# A helical minibinder against PhoU

The starting design is a 94-residue minibinder that lays its helices 3 and 4 against a mostly helical surface of the target, the phosphate-specific transport system accessory protein PhoU from Eubacteriales.

Target sequence: MMRGNYTRELDEVSLRIQNMGTQIGEAVEKTRIALENVDAKAARELIDGDEVFDQMNLEIEQECLNMVVLQAPVAGDWRRLASIMRMVADLERIADHCSDIAEYIIKLSQGDKVKLPVNFDNMFRLVIKMLDATVKAFIDLDTDAALKAAGKDDIQDDYFETTVEELVSLMREDPAHISQYVDYLMIAKYLERMSDHTTNLAEWIAYIAKGELTNVQ

Starting design: MTKEEILKILYALKDFFQEGYENGTGEETLNKAADFLEALGSTDEPFVHLSQIVNVFKDKLENSDLGEEEKKEAYRDAVDSLALAADVHIRKVQ

Predicted starting complex, target first:
């Protein structure tokens, strides 16, 4: 009887995580478009809208803690609830980085437009793909799918390294726009960090599903 | 209590729970936190809520038939959850 209520509430938390992941994927895509167009208005909307993801994080964390009080779950369940709270924190960090990139888009809108690095679209697309795959893996509790999605982080690392090399070359060839190329370097770093957060999601999924202790610090 | 006083205590509790997790002293940490929260006697929401969580964990662990190693791990999980709970309250109060 108590396990039935716990399972039902856990399913509700899982649906909220799925919704949060979907909205974050939309924010990442809006950030990609805003960068492509150097759209300061869209960037301001992304910054102003970022609070919703912090609120989603707090609400899910509060629900997990209220489940402890109201459902008095067994000790094994405490680890699962804590892991969910940590997963939601990693999700919120991905969203926060959209706001970080948007601040650079505003800076870029104030200067000369320079060509975007060739792999930026691929980097954004990979974040969305990894995010979607890890959220689905969480819903299905599919550790193999989670680890497979996390393995794609190597591809993002390659995109990042290639992009750094491209930007260094552009700085040498076009020193008048070094400020813009440095801004692009920061954007590339935030994209790489977003992928790192999706690998943390996969580790928490594996921890929940197999009972393996993952030390995420 | 004032907002500033609440935050100071919440940060101290978060650090205390994290220390218990890191050092593997979850049982001692949980028991001391329970004593502290009872002595504090605060009716402010963060401390009422933390007290409720502490009491759930203590009741379950004191009445469990877990083996010694599993029980030690469960105490560690309990203080980890409490560190997270303290952090949630810090963010809500700020």
């Amino acid at each position: 009887m108590m396990r039935g209520n716990y399972t039902r509430e856990l399913d509700e938390v899982s649906l909220r995580i799925q919704n949060m992941g979907t909205q974050i994927g939309e924010a990442v895509e809006k950030t990609r478009i805003a960068l492509e167009n150097v759209d300061a208005k869209a960037a301001r909307e992304l910054i102003d809208g970022d609070e919703v993801f912090d609120q989603m994080n707090l609400e899910i964390e509060q629900e997990c803690l209220n489940m402890v009080v109201l459902q008095a779950p067994v000790a094994g369940d405490w680890r699962r609830l804590a892991s969910i709270m940590r997963m939601v924190a990693d999700l919120e960090r991905i969203a926060d980085h959209c706001s970080d990139i948007a601040e650079y888009i505003i800076k870029l809108s104030q200067g000369d437009k320079v060509k975007l690095p060739v792999n930026f679209d691929n980097m954004f697309r990979l974040v969305i793909k990894m995010l979607d795959a890890t959220v689905k893996a969480f819903i299905d509790l599919d550790t193999d799918a989670a680890l497979k999605a996390a393995g794609k982080d190597d591809i993002q690392d390659d995109y990042f390294e290639t992009t750094v090399e491209e930007l260094v070359s552009l700085m040498r060839e076009d020193p008048a726009h070094i400020s813009q190329y440095v801004d692009y370097l920061m954007i590339a770093k935030y994209l790489e960090r977003m992928s790192d957060h999706t690998t943390n999601l996969a580790e928490w999924i594996a921890y929940i599903a197999k009972g393996e202790l993952t030390n995420v610090q | 209590m004032t907002k500033e006083e609440i935050l100071k205590i919440l940060y101290a509790l978060k650090d205390f729970f994290q220390e218990g997790y890191e050092n593997g002293t979850g049982e001692e940490t949980l028991n001391k936190a329970a004593d502290f929260l009872e002595a504090l006697g605060s009716t402010d929401e963060p401390f009422v809520h933390l007290s409720q969580i502490v009491n759930v964990f203590k009741d379950k662990l004191e009445n469990s038939d877990l083996g010694e190693e599993e029980k030690k791990e469960a105490y560690r999980d309990a203080v980890d959850s409490l560190a997270l709970a303290a952090d949630v309250h810090i963010r809500k109060v700020q």

Binder helix 3 runs along target Leu65, Val68, Val69, Ala72 and Trp78. Helix 4 shares part of that hydrophobic surface, covers target Ala82 and Met85, and forms salt bridges with target Glu61, Arg79 and Arg86. All structures and changes in binding described here are computed, not measured.

## Helix 1 and the ends of the binding helices

Problem 1. What does p.Lys8Glu, in helix 1, do to the starting design?

Solution. Predicted affinity is lower. Binder Lys8 has no lasting contact with the target, and the glutamate variant cannot be placed reliably, so the contacts leave the loss unexplained. The starting design remains the running best.

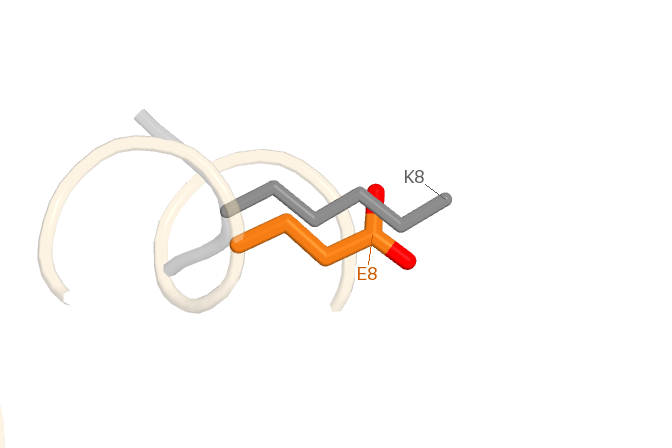
The site of p.Lys8Glu, with the old side chain gray and the new one orange; target residues, blue in close-ups, are too distant to appear here. Each close-up shows one of several predicted models, with close polar atoms joined by dashes; the text counts only contacts that most of the models share.

Problem 2. How does p.Leu61Met, in helix 3, compare with the running best?

Solution. It brings a predicted gain and is carried forward. Methionine rests against target Trp78 as leucine does, and binder Ala74 and Asp77 now meet that ring too, although binder Arg91 loses touch with target Leu58. The longer, unbranched side chain may let both helices settle around the tryptophan.

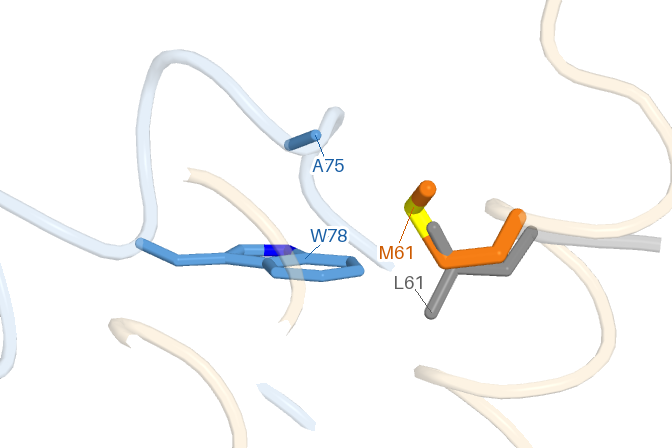
The substitution p.Leu61Met beside target Ala75 and Trp78.

Problem 3. What follows from p.Arg91Ile, near the end of helix 4?

Solution. Predicted affinity decreases. Binder Arg91 forms a salt bridge with target Glu61, whereas the short, uncharged isoleucine finds no consistent partner. Losing the charge pair is the likely cost, and arginine stays.

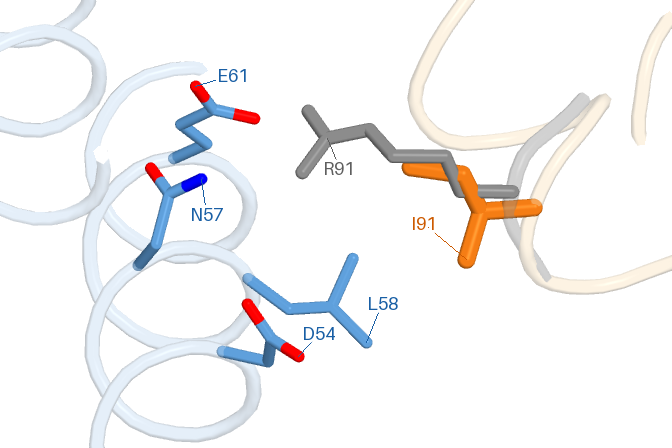
The substitution p.Arg91Ile with target Asp54, Asn57, Leu58 and Glu61.

## Helix 3 and the tip of helix 4

Problem 4. Is p.Phe57Trp, in helix 3, expected to help or hurt?

Solution. It is expected to hurt greatly. Binder Phe57 lies against target Val68 and Trp78, but with tryptophan there is no dependable picture of the complex. The larger double ring may not fit between them, though no new contacts are available to confirm this.

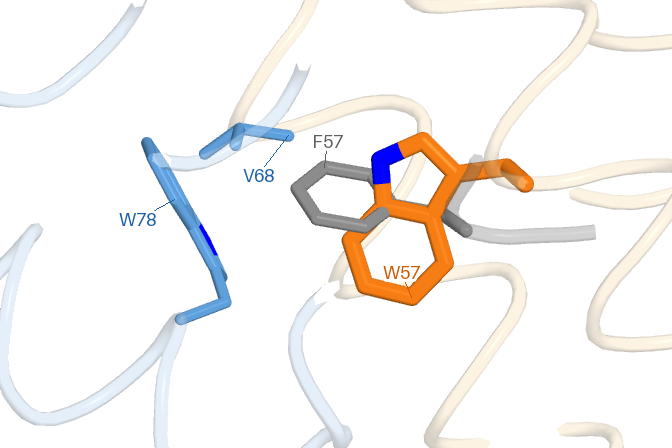
The substitution p.Phe57Trp near target Val68 and Trp78.

Problem 5. How does p.Phe57Met fare at the same position?

Solution. Predicted affinity is higher, and the running best now carries p.Phe57Met/p.Leu61Met. Met57 keeps the contact with target Trp78 but gives up target Val68, while binder Ala74 and Asp77 lose their contacts with Trp78. These losses do not account for a gain. One possibility is that flexible methionine fits against the tryptophan with less strain than a rigid ring.

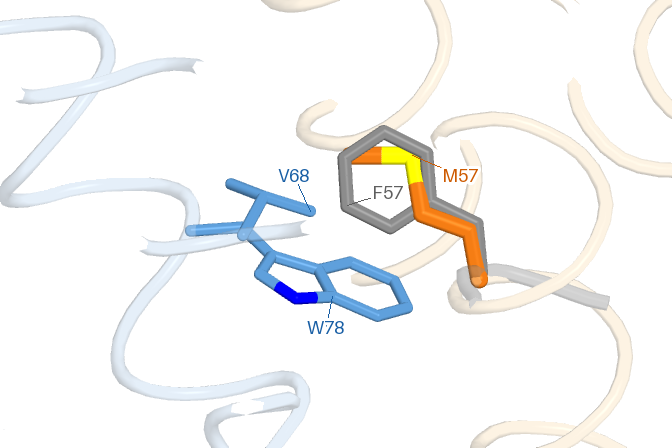
The substitution p.Phe57Met near target Val68 and Trp78.

Problem 6. What happens with p.Lys60Phe, a turn further along helix 3?

Solution. This step gives a large predicted loss. Binder Lys60 lies along target Ala72 and Trp78 and donates a hydrogen bond to the backbone of Ala72, in a loop. The variant's position on the target is uncertain, but phenylalanine's side chain cannot make that bond, which plausibly removes an anchor.

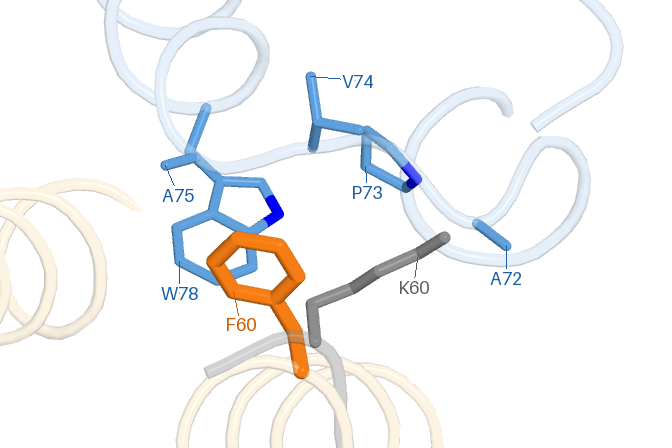
The substitution p.Lys60Phe with target Ala72, Pro73, Val74, Ala75 and Trp78.

Problem 7. What is the effect of p.Lys92Arg, at the tip of helix 4?

Solution. Predicted affinity is lower. In the running best, binder Lys92 leans on target Leu58 and Gln62. Arginine hydrogen-bonds to Gln62 but leaves Leu58. Keeping the positive charge is evidently not enough, and the broad guanidinium group may fit this edge less well.

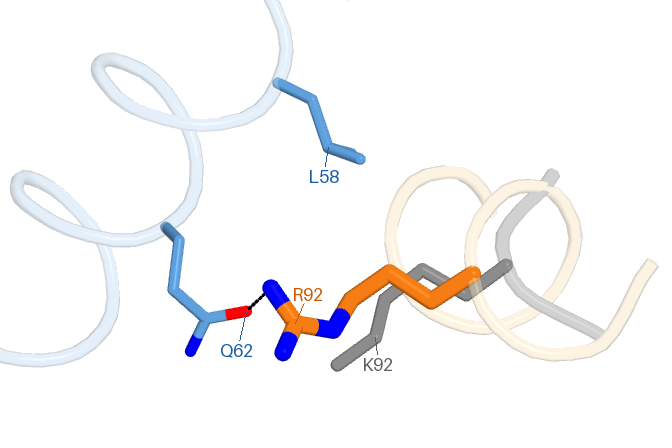
The substitution p.Lys92Arg beside target Leu58 and Gln62.

Problem 8. And what does p.Lys92Gln do there?

Solution. Predicted affinity decreases sharply. Glutamine retains lysine's contact with target Leu58 but not the one with target Gln62. That suggests Gln62 is a useful partner, although so small a change hardly explains the size of the loss.

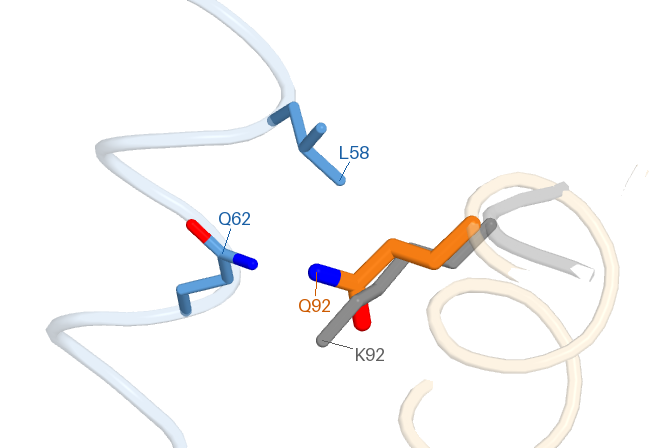
The substitution p.Lys92Gln beside target Leu58 and Gln62.

Problem 9. Back in helix 3, how does p.Lys60Leu compare with the running best?

Solution. Its predicted affinity is far lower, and no trustworthy binding arrangement emerges. Leucine could offer hydrocarbon to target Ala72 and Trp78, but like phenylalanine it has no side-chain donor for the Ala72 backbone. Together, the two substitutions suggest that lysine's reach and polar tip matter here.

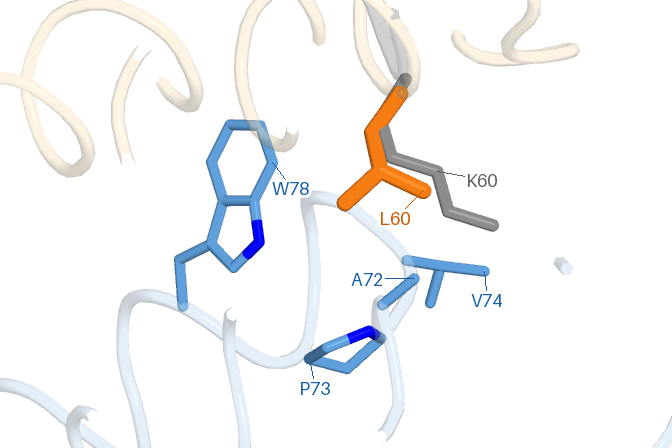
The p.Lys60Leu variant laid onto the earlier design's pose, with target Ala72, Pro73, Val74 and Trp78.

## The two ends of helix 4

Problem 10. What comes of p.Glu70Asn, early in helix 4?

Solution. The result is a large predicted loss. Binder Glu70 has no persistent target partner, and asparagine only grazes target Thr214, so the contacts offer little explanation. Asparagine is a poorer helix former than glutamate and might unsettle the binder itself.

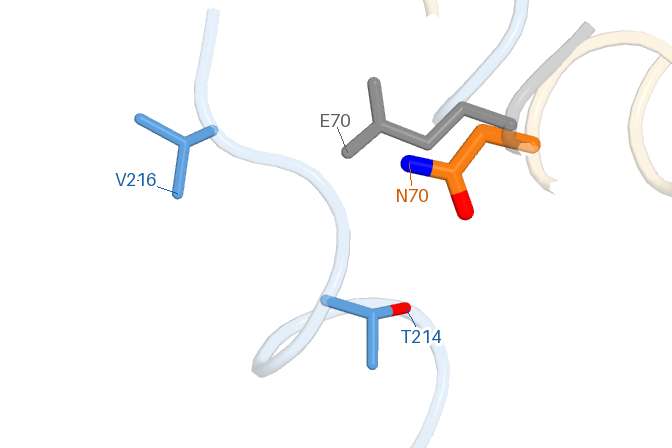
The substitution p.Glu70Asn with target Thr214 and Val216.

Problem 11. At the other end of the helix, how does p.Lys92Thr fare?

Solution. Predicted affinity is essentially unchanged, and the running best keeps lysine. Threonine trades the packing against target Leu58 and Gln62 for a hydrogen bond to Gln62, so positive charge seems dispensable. Arginine makes a similar trade at a predicted cost, which means these contacts alone cannot rank the side chains.

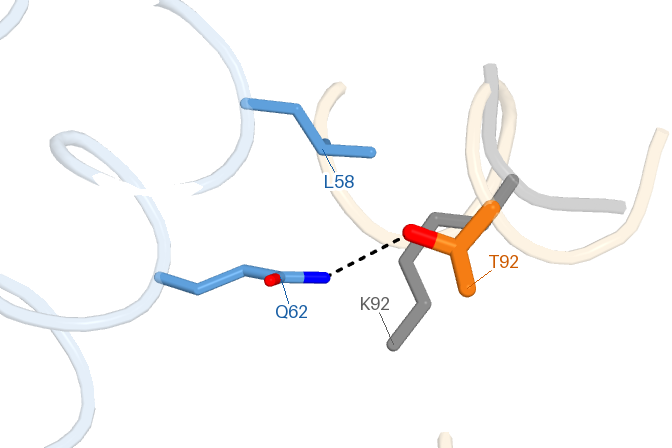
The substitution p.Lys92Thr beside target Leu58 and Gln62.

## The middle of the binding face

Problem 12. What does p.Val56Leu do in helix 3?

Solution. It is expected to hurt considerably. Binder Val56 sits against target Ala72, while leucine meets target Val69 instead. Binder Ile53 also switches from target Leu65 to Val69, and binder His49 loses its hydrogen bond to target Asn66. The extra bulk appears to shift the helix, disturbing contacts two turns away.

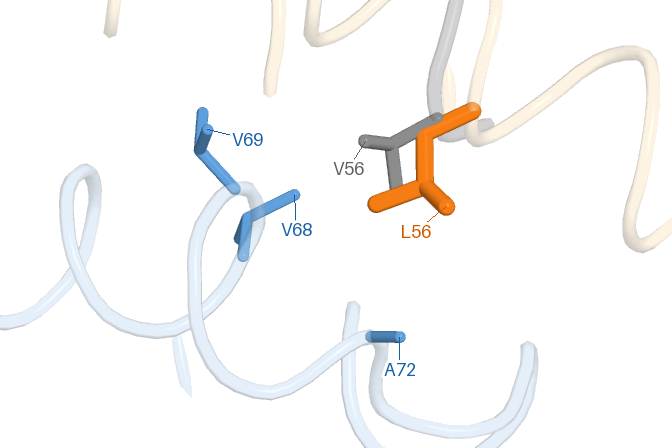
The substitution p.Val56Leu among target Val68, Val69 and Ala72.

Problem 13. Is p.Met57Leu, at the next position, expected to help or hurt?

Solution. Predicted affinity decreases steeply. Binder Met57 touches target Trp78, whereas the leucine variant cannot be positioned with any certainty. With methionine ahead of phenylalanine, and both leucine and tryptophan far behind, shape and flexibility probably count for more than hydrophobicity alone.

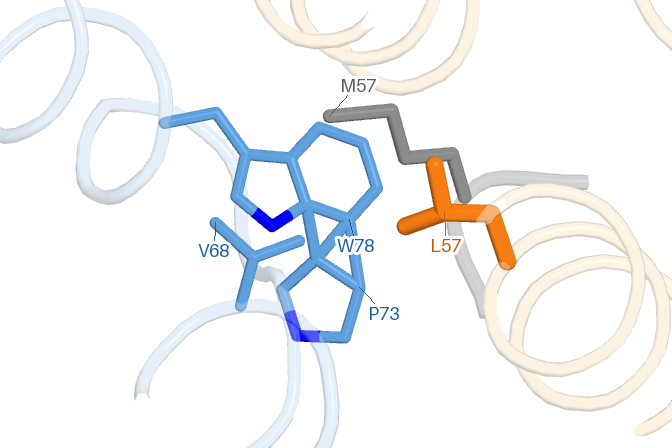
The substitution p.Met57Leu with target Val68, Pro73 and Trp78.

Problem 14. What is the effect of p.Ser81Phe, midway along helix 4?

Solution. Predicted affinity increases greatly, and the substitution joins the running best. Binder Ser81 only brushes target Leu65, Trp78 and Ala82. Phenylalanine nestles among target Leu65, Val68, Leu81, Ala82 and Met85. The ring seems to fill a hydrophobic hollow that the small, polar serine leaves open, outweighing the lost contact between binder Ile53 and target Leu65.

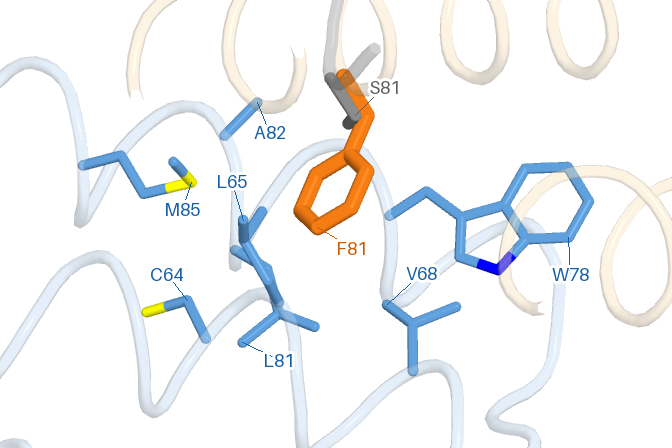
The substitution p.Ser81Phe among target Cys64, Leu65, Val68, Trp78, Leu81, Ala82 and Met85.

Problem 15. What follows from p.Asp77Pro, a turn earlier in helix 4?

Solution. Predicted affinity is much lower, so aspartate stays. Binder Asp77 both touches target Arg79 and forms a salt bridge with it. Proline keeps only the touch, and the bridge from binder Glu73 to Arg79 also disappears. Proline lacks both a charge and a backbone hydrogen-bond donor, so it may distort the helix as well as remove the charge pair.

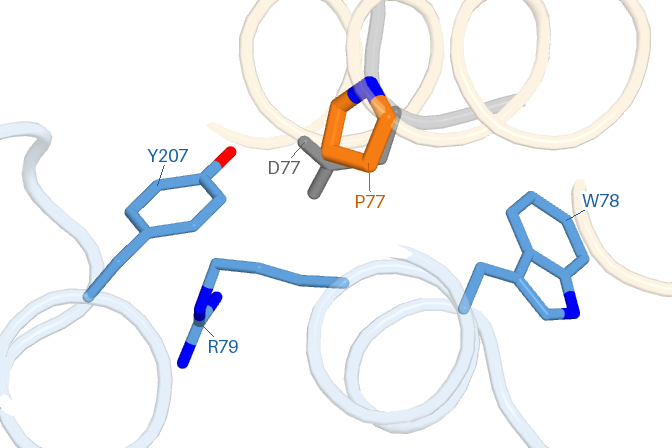
The substitution p.Asp77Pro with target Trp78, Arg79 and Tyr207.

## The whole interface

The best design overall is p.Phe57Met/p.Leu61Met/p.Ser81Phe. Its interface is modelled with confidence, and its predicted affinity is far higher than that of the starting design.

Final design: MTKEEILKILYALKDFFQEGYENGTGEETLNKAADFLEALGSTDEPFVHLSQIVNVMKDKMENSDLGEEEKKEAYRDAVDFLALAADVHIRKVQ

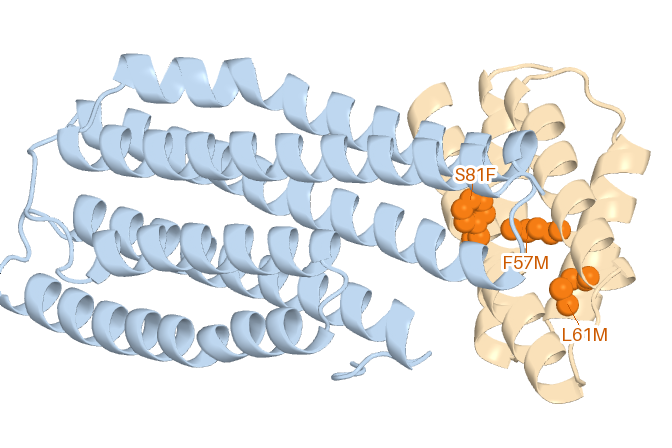
The final complex, with the target pale blue, the binder pale orange and the side chains of p.Phe57Met/p.Leu61Met/p.Ser81Phe as orange spheres.

The predictions favor a binder that fills the hollow among target Leu65, Val68, Leu81, Ala82 and Met85 with a large hydrophobic side chain, here Phe81, with binder Leu84, Ala85 and Val88 alongside. Against target Trp78 they favor flexible methionines at binder positions 57 and 61. Beside target Ala72 they prefer a compact valine at binder position 56 and a lysine at 60 that reaches the loop backbone.

Around this core, the favored design pairs charges: binder Glu73 and Asp77 with target Arg79, binder Asp80 with target Arg86, and binder Arg91 with target Glu61. Of these, only positions 77 and 91 are tested by substitution. Binder position 92 accepts lysine or threonine about equally.

On the binder, the predictions argue against leucine at 56, tryptophan or leucine at 57, hydrophobic replacements at 60 or 91, proline at 77, and arginine or glutamine at 92. They also favor keeping Lys8 and Glu70, a reminder that a residue without a target partner is not necessarily free to change.